# Designing a minibinder for an XRE family regulator

The target is an XRE family transcriptional regulator from a Candidatus Saccharibacteria bacterium.

Target sequence: MNEAKLRKSIGSNLQKARKAKRLTQREVAEAVGLTTNYYATLEQGAAIASVETLYAVFKFLGVKASSIFPDRA

Starting binder: MSPFEEFLIELVEVGREYVAKKLKEMDSEEEKRKLVKEKINILEKMFSKSKVLSPEEIKYYVELAKKRLEELLQ

A model of the two together, with the target as the first chain:
């Protein structure tokens, strides 16, 4: 698995968690102190977050670190 | 340990568990080393982008990730 695939997996899991809570990208971004555009790039897998940004997003969405990986275990 | 520090350790260890499972499905030693290196690189980028960890803490977590993941190749 290359880096781009791993970034897309992280982004996909963020999107799934956000949609499960019926939140917009803007609502998540505002809650954790990010711009909406930047948060969107995380979901697209186009950027990789710092550990503290990832922590803040995961904490807000109620997502564990284990969700960073593809849906298959 | 703080909840943030717990998250950082969990990030490394869950990454290790994922890679260990994927390595069991692989035949090529070259592809195994590539997967481990790519996972280390992603973790290193996440830690190195931090504005809240000191340079010493970044080094500590990057070395921890390298050690824990490279052990899978032994």
């Amino acid at each position: 698995m290359n880096e781009a695939k791993l970034r897309k997996s992280i982004g996909s899991n963020l999107q799934k968690a956000r949609k499960a809570k019926r939140l917009t990208q803007r609502e998540v971004a505002e809650a954790v102190g990010l711009t909406t555009n930047y948060y969107a790039t995380l979901e697209q897998g186009a950027a990789i977050a710092s550990v503290e940004t990832l922590y803040a997003v995961f904490k807000f969405l109620g997502v564990k670190a284990s969700s960073i990986f593809p849906d298959r275990a | 340990m703080s909840p943030f520090e717990e998250f950082l350790i969990e990030l490394v260890e869950v990454g290790r568990e994922y890679v260990a499972k994927k390595l069991k499905e692989m035949d090529s030693e070259e592809e195994k080393r590539k997967l481990v290196k790519e996972k280390i690189n992603i973790l290193e980028k996440m830690f190195s982008k931090s504005k809240v960890l000191s340079p010493e803490e970044i080094k500590y977590y990057v070395e921890l990730a390298k050690k824990r993941l490279e052990e899978l190749l032994q």

All structures here are predicted, and each outcome comes from comparing computed interfaces rather than from measurement.

## Step 1

Problem: What does E25W, in helix 1, do to the starting binder?

Solution: Predicted binding is about the same, so the starting design remains the incumbent, the best so far. Neither glutamate nor tryptophan touches the target steadily. A salt bridge appears between binder K21 and target D71, without evident benefit.

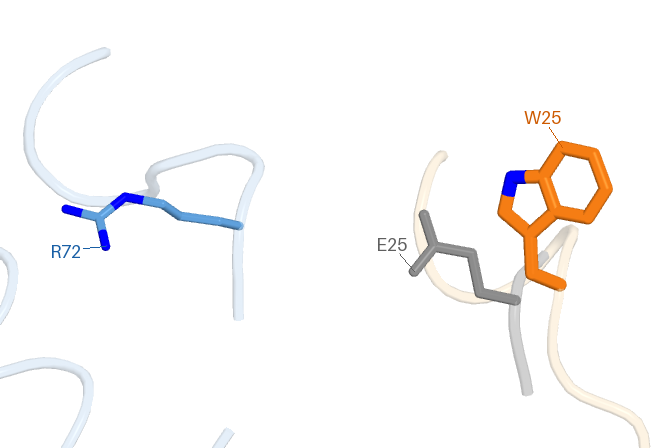
E25W is shown near target R72, with the old side chain gray, the new one orange and the target blue. These views use one predicted model apiece and draw its polar contacts as dashes; the text follows the consensus of the predictions, so the two can differ.

## Step 2

Problem: How does S50K, in the binder loop after helix 2, fare?

Solution: It brings a large predicted loss and is dropped. Serine hydrogen-bonds to target E52, whereas lysine rests against target S50. Backbone hydrogen bonds from binder M46 to target V51 and binder K51 to target E52 also vanish, suggesting that the small serine seats this whole segment.

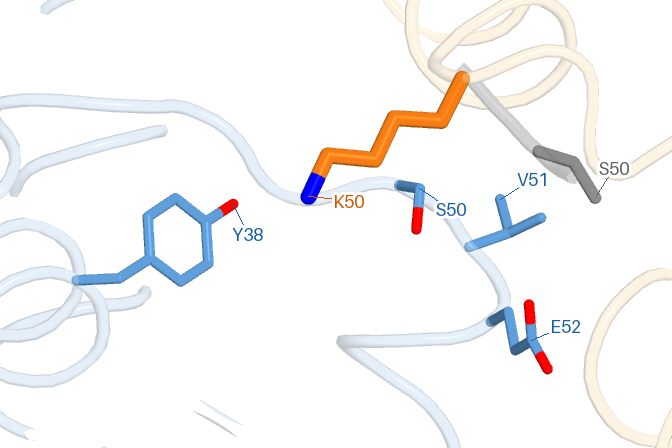
S50K is shown with target Y38, S50, V51 and E52.

## Step 3

Problem: What follows from I42D in binder helix 2?

Solution: Predicted binding is weaker, so isoleucine stays. It lies against target E3 and L6, while aspartate keeps only L6. A carboxylate probably suits neither the nonpolar leucine nor the like-charged glutamate.

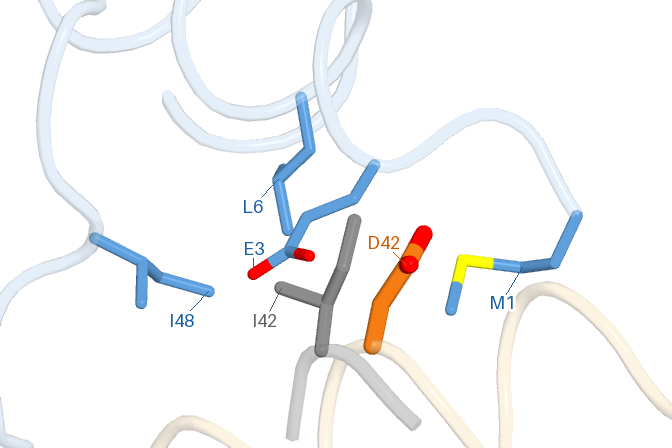
I42D appears among target M1, E3, L6 and I48.

## Step 4

Problem: How do Y18F and K22E, both in binder helix 1, compare with the incumbent?

Solution: They give a predicted gain and are carried forward. Phenylalanine keeps tyrosine's contacts with target M1, F69 and P70, while binder position 22 goes from grazing target R72 to grazing target M1. These similar contacts do not explain the gain, and neither change can be credited alone.

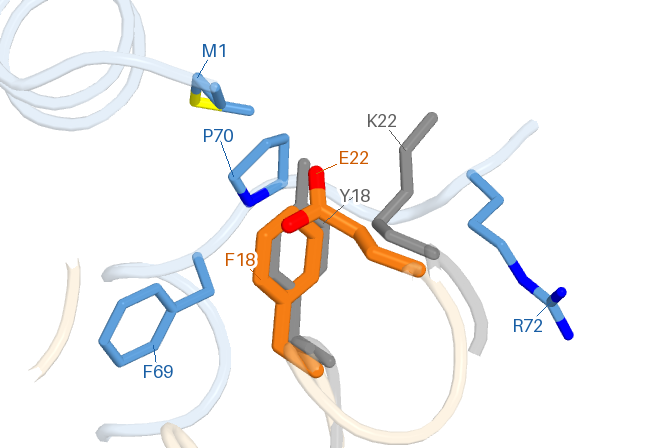
Y18F and K22E are drawn with target M1, F69, P70 and R72.

## Step 5

Problem: Binder helix 2 takes K32R, K45G and K49S. What happens?

Solution: Predicted binding is far weaker, and the incumbent stands. Glycine gives up a salt bridge to target E3 and packing against target I48, while serine loses a hydrogen bond to the I48 backbone. Binder position 32 has no steady contact either way, so the two shortened side chains are the likelier causes.

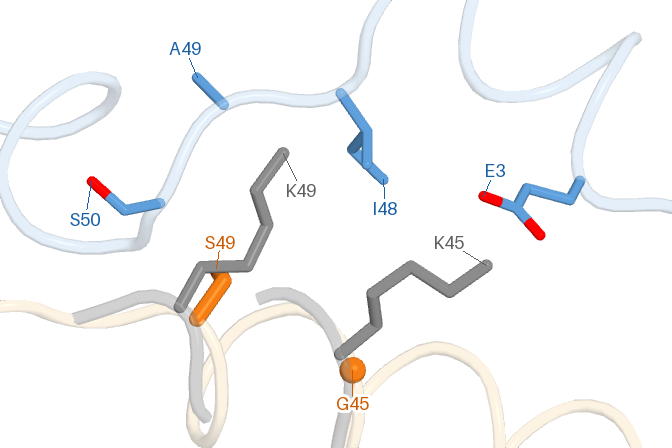
K49S and K45G are shown with target E3, I48, A49 and S50.

## Step 6

Problem: What is the effect of F7L in binder helix 1 with S50L in the loop?

Solution: The predicted loss is large, and both are discarded. The variant cannot be placed reliably on the target. In the incumbent, F7 meets target L54, Y55, F58 and A65, and S50 hydrogen-bonds to target E52. Leucine offers neither ring nor hydroxyl, so either change could be responsible.

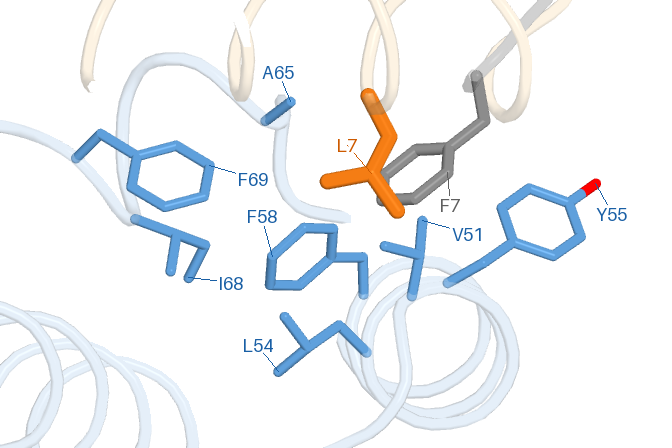
F7L is drawn with target residues including L54, Y55, F58 and A65.

## Step 7

Problem: How does the binder respond to F4E and E10D in helix 1?

Solution: Predicted binding is much weaker, so neither is kept. Phenylalanine spans target V51, E52 and Y55, but its replacement retains only Y55, and the shorter D10 scarcely reaches target A65. Trading a ring for an acid near target E52 is a plausible cause, though not an isolated one.

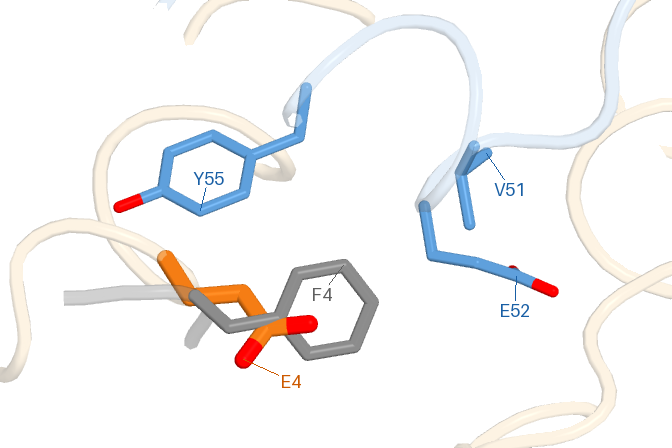
F4E appears beside target V51, E52 and Y55.

## Step 8

Problem: What does V14A do in binder helix 1?

Solution: Predicted binding is essentially unchanged, and the incumbent keeps valine. Alanine still touches target S66 and F69, while binder positions 14 and 10 both lose target A65. Those two contacts seem dispensable.

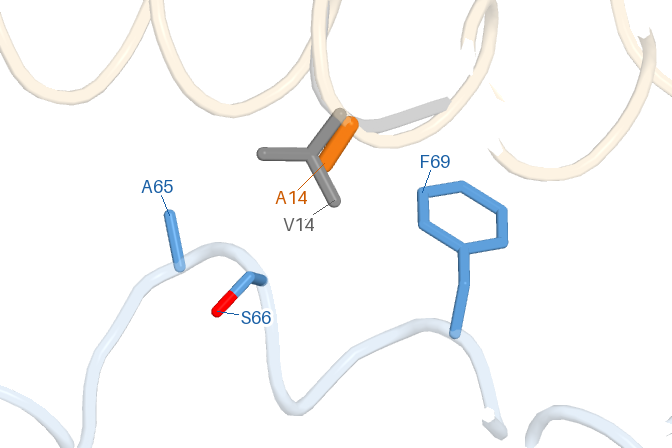
V14A is shown with target A65, S66 and F69.

## Step 9

Problem: What comes of E63D in binder helix 3?

Solution: There is no clear predicted gain or loss, and the change is not adopted. It preserves the charge at a position where neither residue steadily contacts the target.

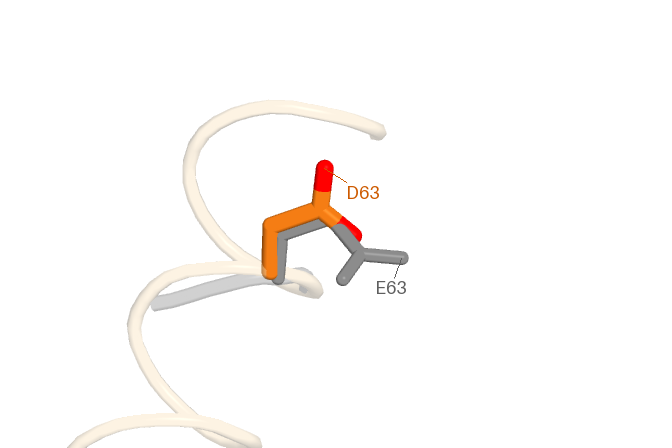
E63D is shown with no target residue close enough to draw.

## Step 10

Problem: How does M46S, in binder helix 2, fare?

Solution: A large predicted loss leaves methionine in place. Serine keeps the backbone hydrogen bond with target V51 and adds a bond to the backbone of target A49, but loses the packing against target I48. The new polar bond apparently cannot replace a long nonpolar side chain.

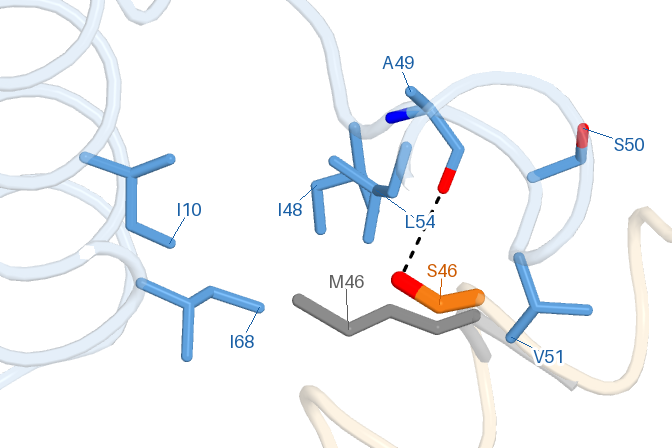
M46S is drawn with target residues including I48, A49, V51 and L54.

## Step 11

Problem: Binder helix 1 takes E10Q and E22K. What is the result?

Solution: Predicted binding weakens, and both glutamates stay. Glutamine only brushes target A65, where glutamate made fuller contact, and the restored lysine loses a faint touch on target M1. These small shifts explain little, though the pair also makes the binder less negative.

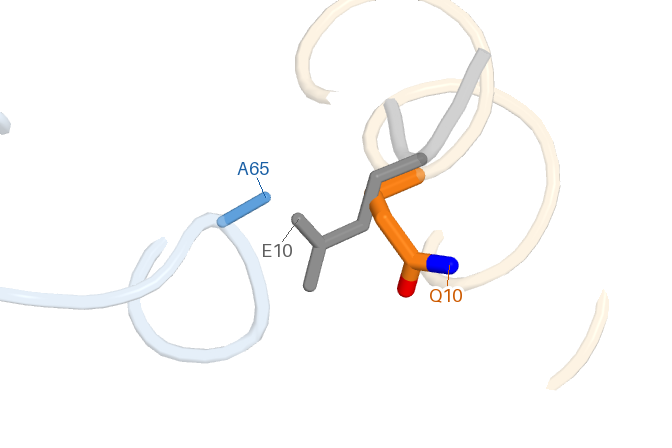
E10Q appears next to target A65.

## Step 12

Problem: What happens with L8W in binder helix 1 and M46N in helix 2?

Solution: Predicted binding is far weaker, and the pair is dropped. No trustworthy arrangement of the complex emerges. In the incumbent, L8 rests on target V51 and M46 on target I48. Tryptophan may crowd the first site, and asparagine, like serine, may be too short and polar for the second.

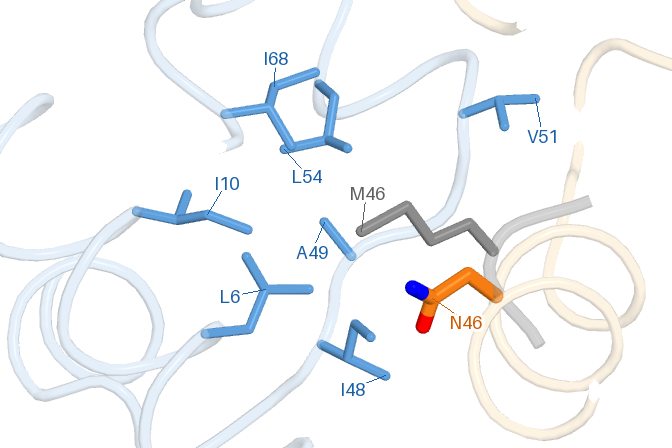
M46N is laid onto the incumbent's pose near target I48, A49, V51 and L54.

## Step 13

Problem: How do E22L in binder helix 1 and M46R in helix 2 compare with the incumbent?

Solution: The result is a predicted loss, so neither is kept. Leucine meets target M1. Arginine contacts target I48 and L54 and hydrogen-bonds to the target A49 backbone. However, binder L11 loses target I68, and binder F18 loses target M1. Arginine's length may partly mimic methionine while its charge suits the site poorly, but its effect is not isolated.

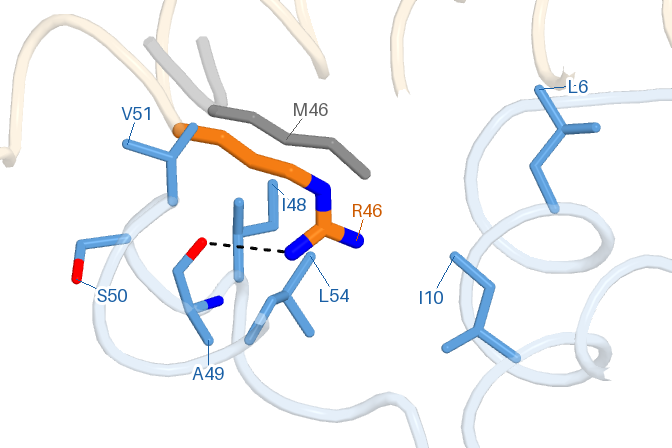
M46R is shown with target residues including I48, A49, V51 and L54.

## Step 14

Problem: What do E22D in binder helix 1 and I42V in helix 2 do together?

Solution: They weaken predicted binding, and the incumbent stands. Aspartate forms a salt bridge with target R72, and valine retains isoleucine's contacts with target E3 and L6. The contacts do not account for the loss, although the smaller valine may fit less snugly.

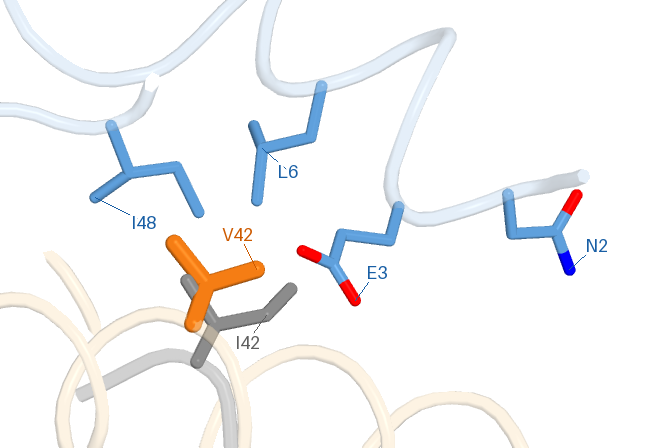
I42V appears among target N2, E3, L6 and I48.

## Step 15

Problem: The binder takes P3W in helix 1, K45N in helix 2 and S50H in the loop. What follows?

Solution: A large predicted loss rules out the set, and the variant's placement is too uncertain to assign contacts. The incumbent's P3 only skims target Y55, but its K45 pairs with target E3 and its S50 bonds to target E52. Earlier steps make those two polar positions the likelier culprits.

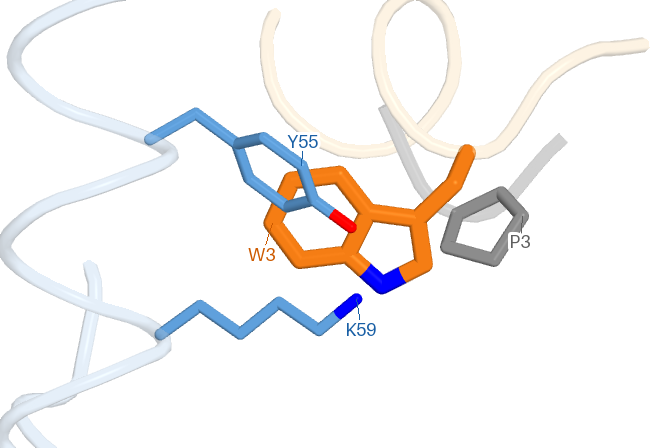
P3W is laid onto the incumbent's pose beside target Y55 and K59.

## Step 16

Problem: What is the effect of V14I in binder helix 1 with L64Y in helix 3?

Solution: Predicted binding is weaker, and both are set aside. Isoleucine keeps target A65 and S66 but loses F69, while binder position 64 has no steady target contact before or after. Extra bulk at 14 may fit poorly, or tyrosine may disturb the binder's own fold.

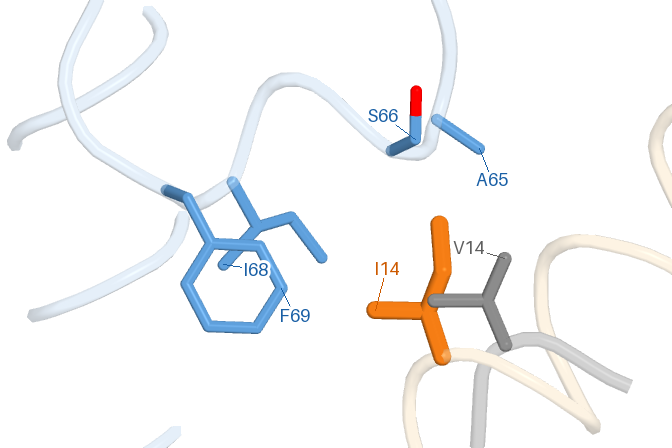
V14I is drawn with target A65, S66, I68 and F69.

## Step 17

Problem: How does K39L, in binder helix 2, fare?

Solution: Predicted binding is stronger, making this the new incumbent. Lysine's hydrogen bond to the backbone of target M1 gives way to leucine packing against target F69. Binder L11, F18 and E38 also gain contacts with target L54, L6 and N2, respectively. Removing a charge may let this largely nonpolar patch close up.

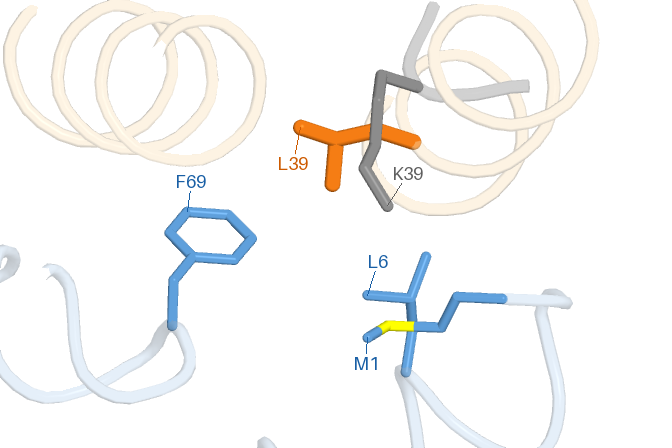
K39L is shown with target M1, L6 and F69.

## Step 18

Problem: What happens with V14A in binder helix 1 plus E38I and L39A in helix 2?

Solution: The set yields a predicted gain and is carried forward. Isoleucine keeps glutamate's packing against target N2 and E3, losing a hydrogen bond to the E3 backbone but also a like-charge encounter with E3. Binder A14 retains only target F69. Binder A39 leaves F69 and just grazes target L6, while binder L43 now reaches F69 and binder L35 meets target M1. Charge relief and repacking may both help, but no single change can take the credit.

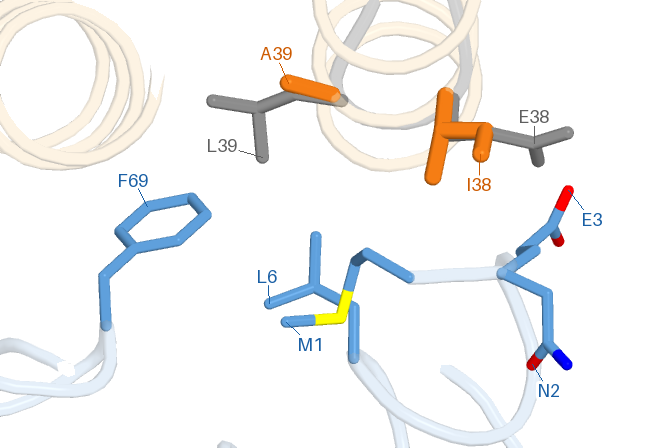
E38I and L39A appear with target M1, N2, E3, L6 and F69.

## The resulting design

The best design comes from step 18 and carries A14, F18, E22, I38 and A39 as its differences from the start. Its predicted binding is far stronger than the starting binder's, and its interface is modelled confidently.

Final binder: MSPFEEFLIELVEAGREFVAKELKEMDSEEEKRKLVKIAINILEKMFSKSKVLSPEEIKYYVELAKKRLEELLQ

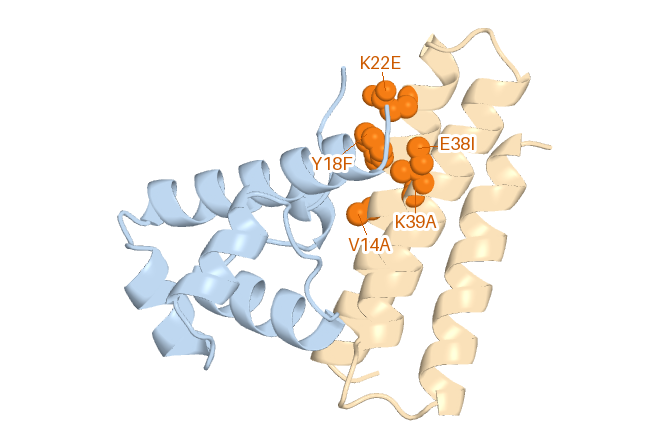
The final complex shows the target in pale blue, the binder in pale orange and the side chains that differ from the start as orange spheres.

## What this target wants from a binder

The predictions favor a broad nonpolar face. On binder helix 1, aromatic F4 and F7, with L8 and L11, cover the target surface around V51, L54, Y55 and I68, while binder F18 meets target L6, F69 and P70. On helix 2, they favor isoleucine at 42 against target E3 and L6, and a long, uncharged methionine at 46 against target I48 and L54.

A few polar contacts accompany this face. The clearest is the small binder S50 bonding to target E52. Binder lysines 45 and 49, reaching target E3 and the target I48 backbone, are also favored, though they are changed only in combinations. Near the target's N-terminus and F69, the better designs have nonpolar residues at binder positions 38 and 39, and alanine suffices at 14 and, in the final combination, at 39.

The predictions argue against a bulky residue at binder position 50, an acid at 42 and a short polar residue at 46. Less directly, they discourage removing the rings at 4 and 7 or enlarging position 14.